# Minibinder design against ribosomal protein uS19

The target is small ribosomal subunit protein uS19, from Bacteria candidate phyla.

Target sequence: MARSLKKGPFVDPRVLRKIKKAKSKEEPIKTWARACTIVPEMIGYTFLVHNGKEFVSVKIVEDMVGHRLGEFAPTTKFHRHGGKMQEKMEREEKEKKAKIAFEEKPAKGT

Starting binder: SQEYYRREAGDEEDFVQNFEAMAEEGVDLEKVLKDAKELYDYIAEIIEENPDLDEDIVRHMRRLLRRIRRLIRRVKRQIAQ

Predicted starting complex, target first:
Amino acid sequence: MARSLKKGPFVDPRVLRKIKKAKSKEEPIKTWARACTIVPEMIGYTFLVHNGKEFVSVKIVEDMVGHRLGEFAPTTKFHRHGGKMQEKMEREEKEKKAKIAFEEKPAKGT
Amino acid sequence: SQEYYRREAGDEEDFVQNFEAMAEEGVDLEKVLKDAKELYDYIAEIIEENPDLDEDIVRHMRRLLRRIRRLIRRVKRQIAQ
Repeated sequence: MARSLKKGPFVDPRVLRKIKKAKSKEEPIKTWARACTIVPEMIGYTFLVHNGKEFVSVKIVEDMVGHRLGEFAPTTKFHRHGGKMQEKMEREEKEKKAKIAFEEKPAKGT
Repeated sequence: SQEYYRREAGDEEDFVQNFEAMAEEGVDLEKVLKDAKELYDYIAEIIEENPDLDEDIVRHMRRLLRRIRRLIRRVKRQIAQ
């Protein structure tokens, strides 16, 4: 369970459906599918990929194939101002640990 | 694959955490409301379209949906002030 997530190339069918419905490559495609693998069919399209704060425009070029969409919209964490930071950091750390354990769970489960 | 949706759920949880933090500080409430509604629909669609997802993934995503619904209600109240 301490190992990084296994590589699994996966093309989200919802992303593919949006590409198929797009009238042109100039029509930006909004998506939340950050883990979607970039494939050659995506070249020339512009995706709006959410980074946790806003949608970032990512134009797909050949060199990006094989990477994930989210690699080109690095996550941005909103930081609280003021004296509540300690309590929020502790809660966020607990939630992060739960997220990591959930993501690293083997395919067979518990 | 189950691994894909586990990673997606992790990112979605990070985004919910950001939206909650922004709402607590009163920052960009209209944008938070819009994005939270879209994320809700996105997660709900994953559950609906993938009936073979592991039960723990679905349970995690349903927990996120409840958090988002509460967030949306909170943000709507804040905007109405």

All structures and binding outcomes here are model predictions, and experiments might show otherwise.

## The binder's first helix

Round 1 makes R7K and N18F. Binder Arg7 rests on target Ala35 near Arg68, while Asn18 packs on target Lys77 and hydrogen-bonds to the backbone at Gly52, Thr76 and Phe78. With the starting design as the baseline, the pair sharply lowers predicted affinity. Lys7 keeps arginine's contacts, and Phe18 lies against target Gly52, Lys53 and Phe78 in a shifted pose. The ring's inability to replace those hydrogen bonds is a likely cost.

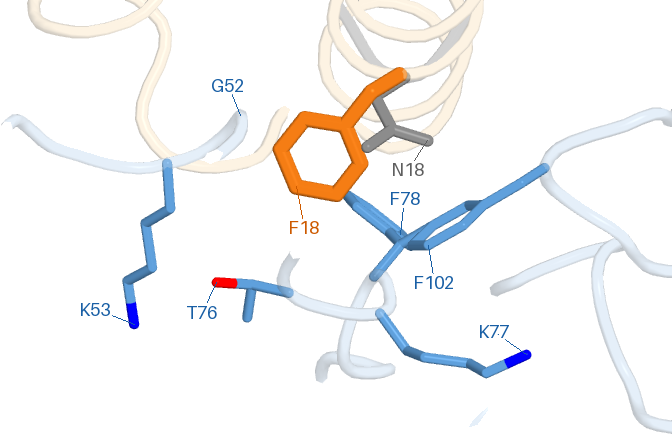
N18F near target Gly52, Lys53, Thr76 and Phe78, with the old side chain gray, the new one orange and the target blue. Each close-up shows one of several predicted models, with close polar atoms joined by dashes; only those that persist from model to model count as bonds in the text.

Round 2 tries S1F and D14E. Binder Ser1 grazes target Phe10, and Asp14 has no lasting partner. Should these be adopted, the target is expected to be held far more weakly. Phe1 finds no partner, Glu14 skims target Thr75 and Lys77, and the binder moves, pulling its Tyr4 off target Asp12 and Ala35. That displacement may matter more than either side chain's own contacts.

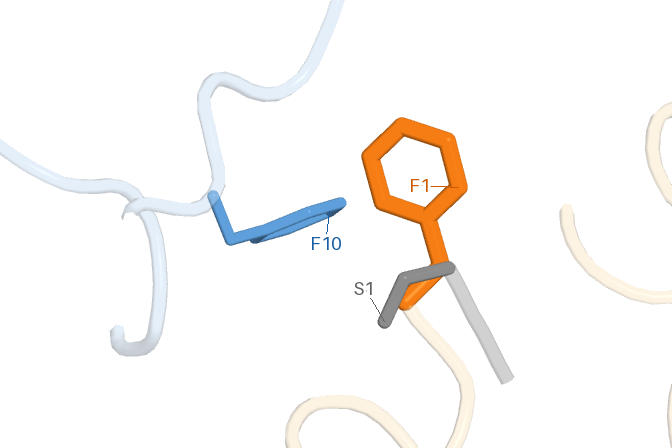
S1F beside target Phe10.

## Around target Trp32, Arg14 and the Gly52 loop

Round 3 pairs E3M, at a position with no steady contact, with L39Y, where the binder's leucine packs on target Trp32. The pair is a predicted loss for binding. Met3 stays free and Tyr39 still meets Trp32, but binder Tyr4 again leaves target Asp12 and Ala35. The larger ring may force the binder to reseat.

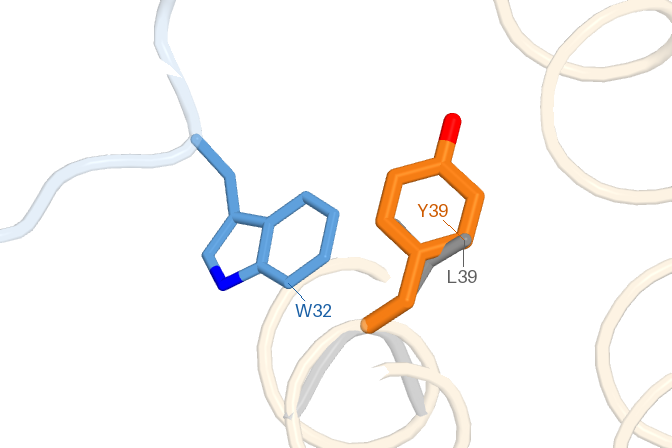
L39Y beside target Trp32.

Round 4 introduces N18D and I57F, replacing the binder's backbone-bonding asparagine and an isoleucine that brushes target Phe102. The computed binding outcome, compared with the running best, is a large loss. The model cannot place this binder reliably, so new contacts are unknown. Aspartate has asparagine's shape but lacks its hydrogen-bond donor, which is one possible cause.

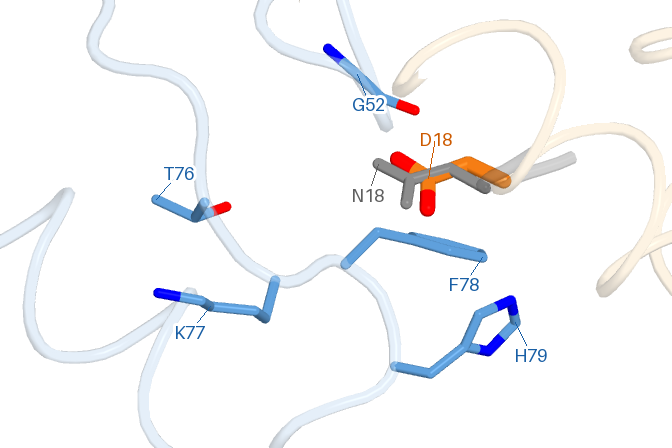
N18D with target Gly52, Thr76, Lys77, Phe78 and His79.

Round 5 makes E49M and D56E. Binder Glu49 forms a salt bridge with target Arg17, and Asp56 lightly touches target Phe102 and Lys105. Per the model, the pair probably leaves recognition of the target intact, and it is not kept. Met49 packs on target Arg14, while Glu56 has no steady contact. The bridge appears dispensable, or the new packing offsets it.

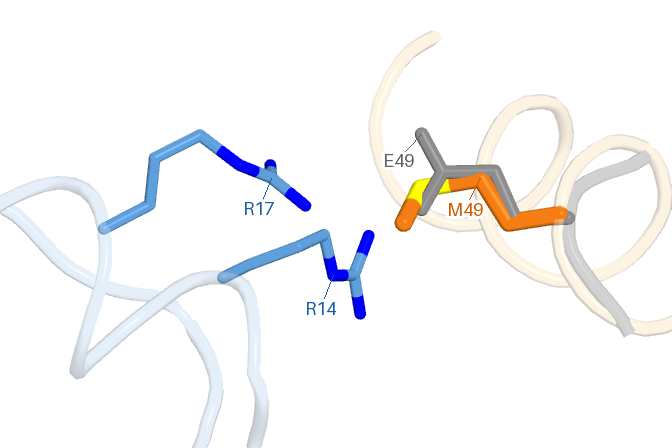
E49M with target Arg14 and Arg17.

Round 6 tests F19Q and E24S. Binder Phe19 packs on target Trp32 and His50, and Glu24 pairs with target Arg80 and Lys88. Against the running best, these mutations lower predicted affinity. The pose shifts, with Gln19 only grazing Trp32 and Ser24 out of contact. Lost aromatic packing and lost charge pairing could both contribute.

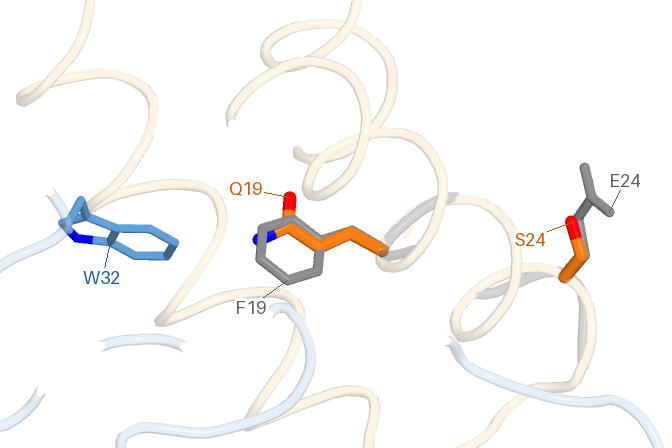
F19Q and E24S, with target Trp32.

Round 7 combines I46F and E49Q, where binder Ile46 packs on target Arg14 and Glu49 pairs with target Arg17. If these are adopted, the modelled hold on the target becomes much weaker. Phe46 loses contact, Gln49 just reaches Arg14, and binder Tyr4 and Glu8 lose their contacts with target Ala35 as the pose moves. Since round 5 tolerates losing the bridge, a poor fit of Phe46 is the likelier cause.

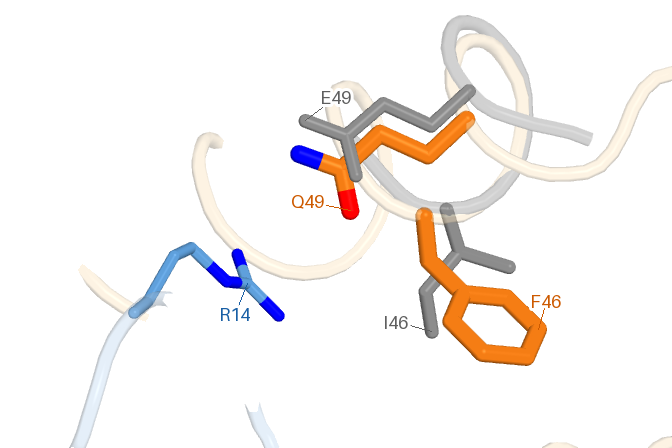
I46F and E49Q near target Arg14.

## Target Phe78 and its surroundings

Round 8 makes E12F and E25N. Binder Glu12 has no regular partner, and Glu25 lies on target Phe78 and Arg80. The pair is a predicted gain for binding and joins the running best. Phe12 brushes target Trp32, Asn25 keeps the glutamate's partners, and a shift brings binder Tyr5 onto target Phe10. These modest contacts do not clearly explain the gain.

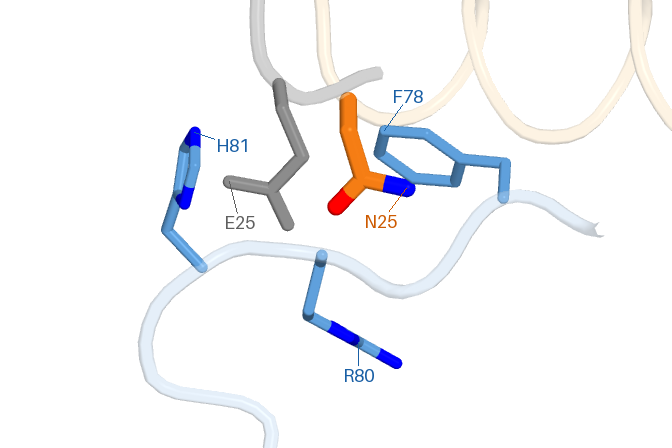
E25N with target Phe78, Arg80 and His81.

Round 9 tries N18E and K31W, replacing binder Asn18 again along with Lys31, which hydrogen-bonds to the backbone of target Lys53. Relative to the running best, the predicted binding outcome is a heavy loss. Glu18 forms a salt bridge with Lys53, Trp31 finds no partner, and binder Ala21, Met22 and Asn25 all leave target Phe78. Like phenylalanine and aspartate, glutamate has no side-chain donor, so Asn18's amide may be what secures this region.

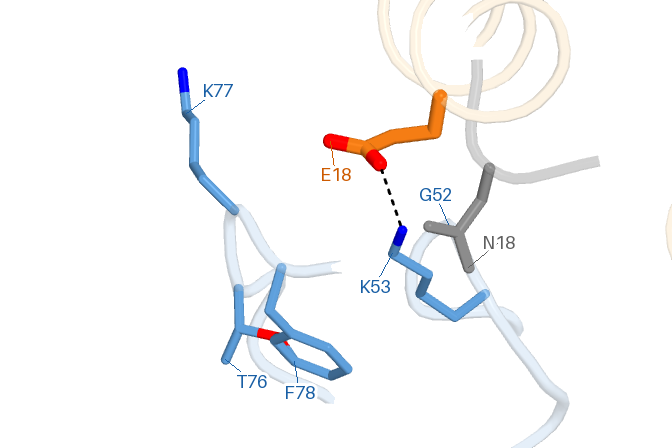
N18E with target Gly52, Lys53, Thr76, Lys77 and Phe78.

Round 10 introduces M22L and Y42F. Binder Met22 packs on target Phe78, and Tyr42 on target Arg14 and Trp32. According to the model, the pair probably impairs recognition of the target. Both replacements keep those partners and Phe42 adds target Ala33, but binder Asn25 and Val27 come off Phe78. Looser packing there, or the missing tyrosine hydroxyl, may be responsible.

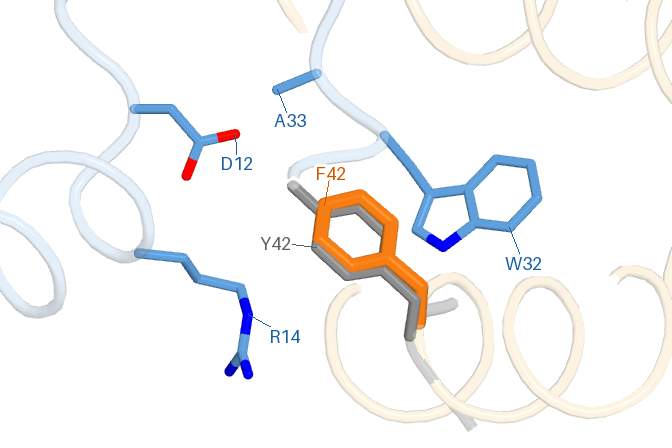
Y42F with target Asp12, Arg14, Trp32 and Ala33.

## The target loops at Asp12 and Ala35

Round 11 pairs R7H with the reversion F12E. Binder Arg7 packs on target Ala35 and Arg68, and Phe12 grazes target Trp32. Compared with the running best, the pair reduces predicted affinity. His7 only skims Arg68, Glu12 makes no steady contact, and binder Tyr4 leaves target Cys36. Binder Asp11 gains a salt bridge with target Arg34, apparently too little to offset the lost packing.

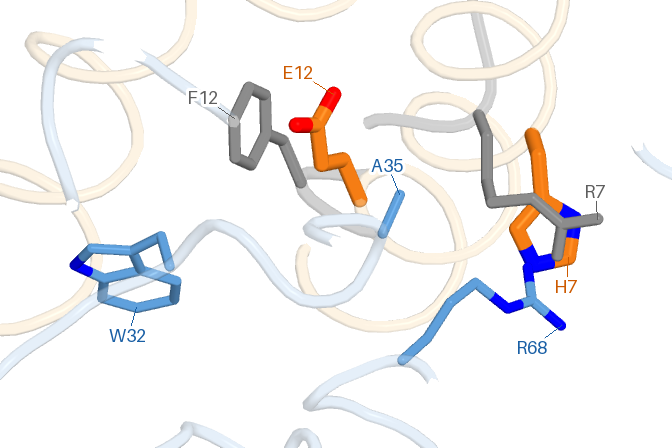
R7H and F12E with target Trp32, Ala35 and Arg68.

Round 12 makes S1W and R7Y, changing the binder serine beside target Phe10 and the same arginine. With these adopted, the target is predicted to be held far more loosely. Trp1 brushes target Lys6, Lys7 and Phe10, while Tyr7 keeps Arg68 but loses Ala35. As in round 2, a ring at the binder's tip finds no firm seat, though either mutation could cause the drop.

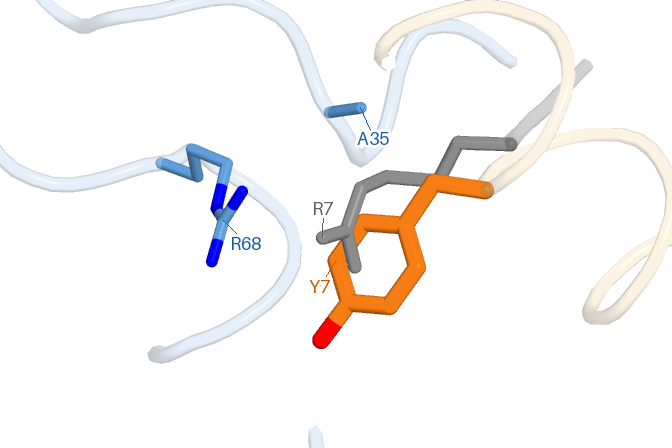
R7Y with target Ala35 and Arg68.

Round 13 tests E8Q and F15L. Binder Glu8 sits near the like charge of target Asp12, and Phe15 packs on target Trp32, Arg34, His50 and Gly52. The pair is a computed gain for binding and is carried forward. Gln8 hydrogen-bonds to Asp12, and Leu15 keeps Trp32 and Arg34. Binder Asp11 packs on Arg34 and bonds to the target's Ala35 backbone, although Asn18 loses its bonds to Gly52 and Phe78. Relieved repulsion plausibly helps, and the smaller leucine may let the helix settle.

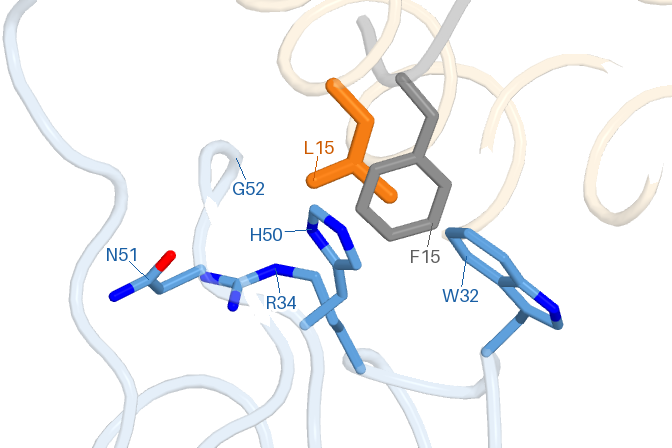
F15L with target Trp32, Arg34, His50, Asn51 and Gly52.

Round 14 combines R7V and Q8F, removing binder Arg7 from target Ala35 and Arg68 and the new glutamine from target Asp12. The modelled binding outcome against the running best is a large loss. Val7 retains only Ala35, and Phe8 packs on target Phe10, Ala33 and Ala35. Binder Tyr4 also loses Asp12. Although binder Tyr42 now bonds to that aspartate, the ring probably disrupts a better polar arrangement.

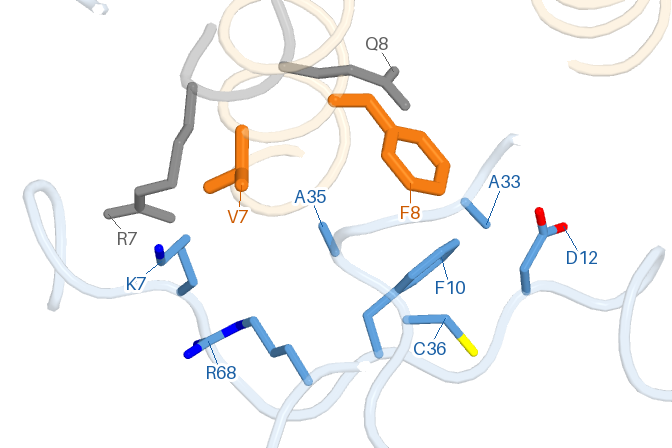
R7V and Q8F with target Phe10, Asp12, Ala33, Ala35 and Arg68.

Round 15 makes Q8K and F19L, where binder Gln8 bonds to target Asp12 and Phe19 packs on target Trp32 and His50. In the model, the pair probably weakens recognition of the target. Lys8 forms a salt bridge with Asp12 and packs on target Ala33, but Leu19 leaves Trp32 and only grazes His50 and Gly52. Together with round 6, this suggests that position 19 benefits from its ring.

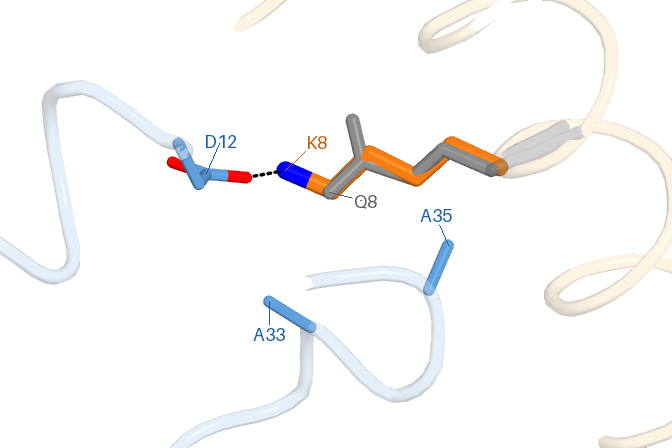
Q8K with target Asp12, Ala33 and Ala35.

## The edge near target Arg80

Round 16 tries E24L and N25F. By now binder Glu24 only brushes target Arg80, and Asn25 has no steady partner. The pair keeps predicted affinity about level with the running best and is not retained. Neither new side chain makes lasting contact, so both probably lie outside the working interface.

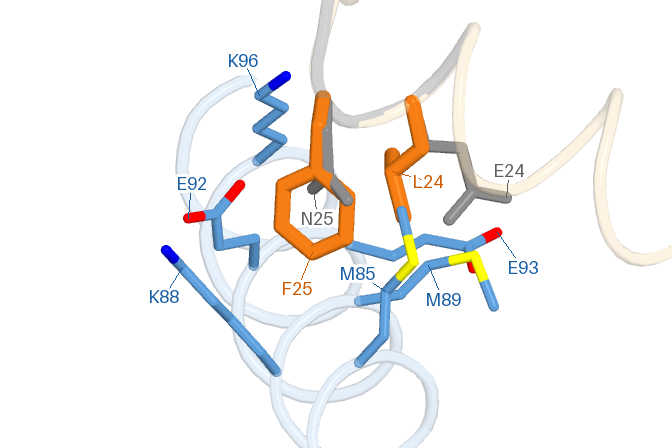
E24L and N25F with target Met85, Lys88, Met89 and Glu92.

## What uS19 wants from a binder

The best design comes from round 13 and carries E8Q, E12F, F15L and E25N. It is predicted to bind far better than the start, with a confidently modelled interface.

Final binder: SQEYYRRQAGDFEDLVQNFEAMAENGVDLEKVLKDAKELYDYIAEIIEENPDLDEDIVRHMRRLLRRIRRLIRRVKRQIAQ

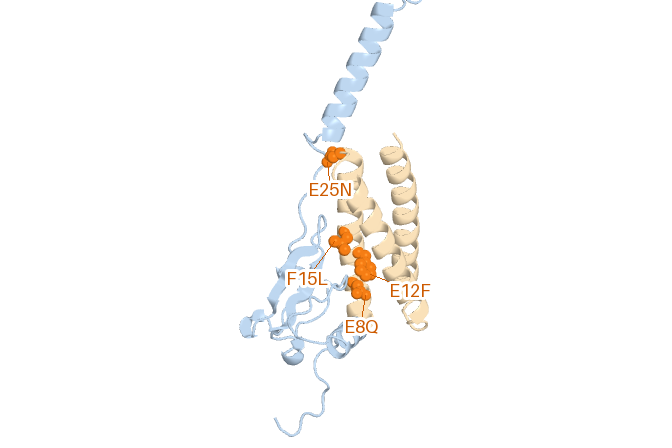
The final complex, with the target pale blue, the binder pale orange and side chains that differ from the start as orange spheres.

The predictions favor a hydrophobic cluster around target Trp32, built from binder Leu15, Phe19, Leu39 and Tyr42, with a ring at 19 and aliphatic side chains at 15 and 39. Acidic binder residues border it: Asp35 bonds to target His50, Glu38 pairs with Lys30, and Glu45 and the replaceable Glu49 meet Arg14. Near target Phe10, Asp12 and Ala35, the model prefers binder Tyr4 in place, a long arginine at 7 and a neutral hydrogen-bonding amide at 8. Asparagine remains the favored choice at 18, although it ends up only packing on target Gly52.

The predictions argue against an acid facing target Asp12, acids at binder position 18, and new rings at 1, 7, 8, 18, 39 or 46. Because every round changes a pair of residues, each of these preferences is an inference.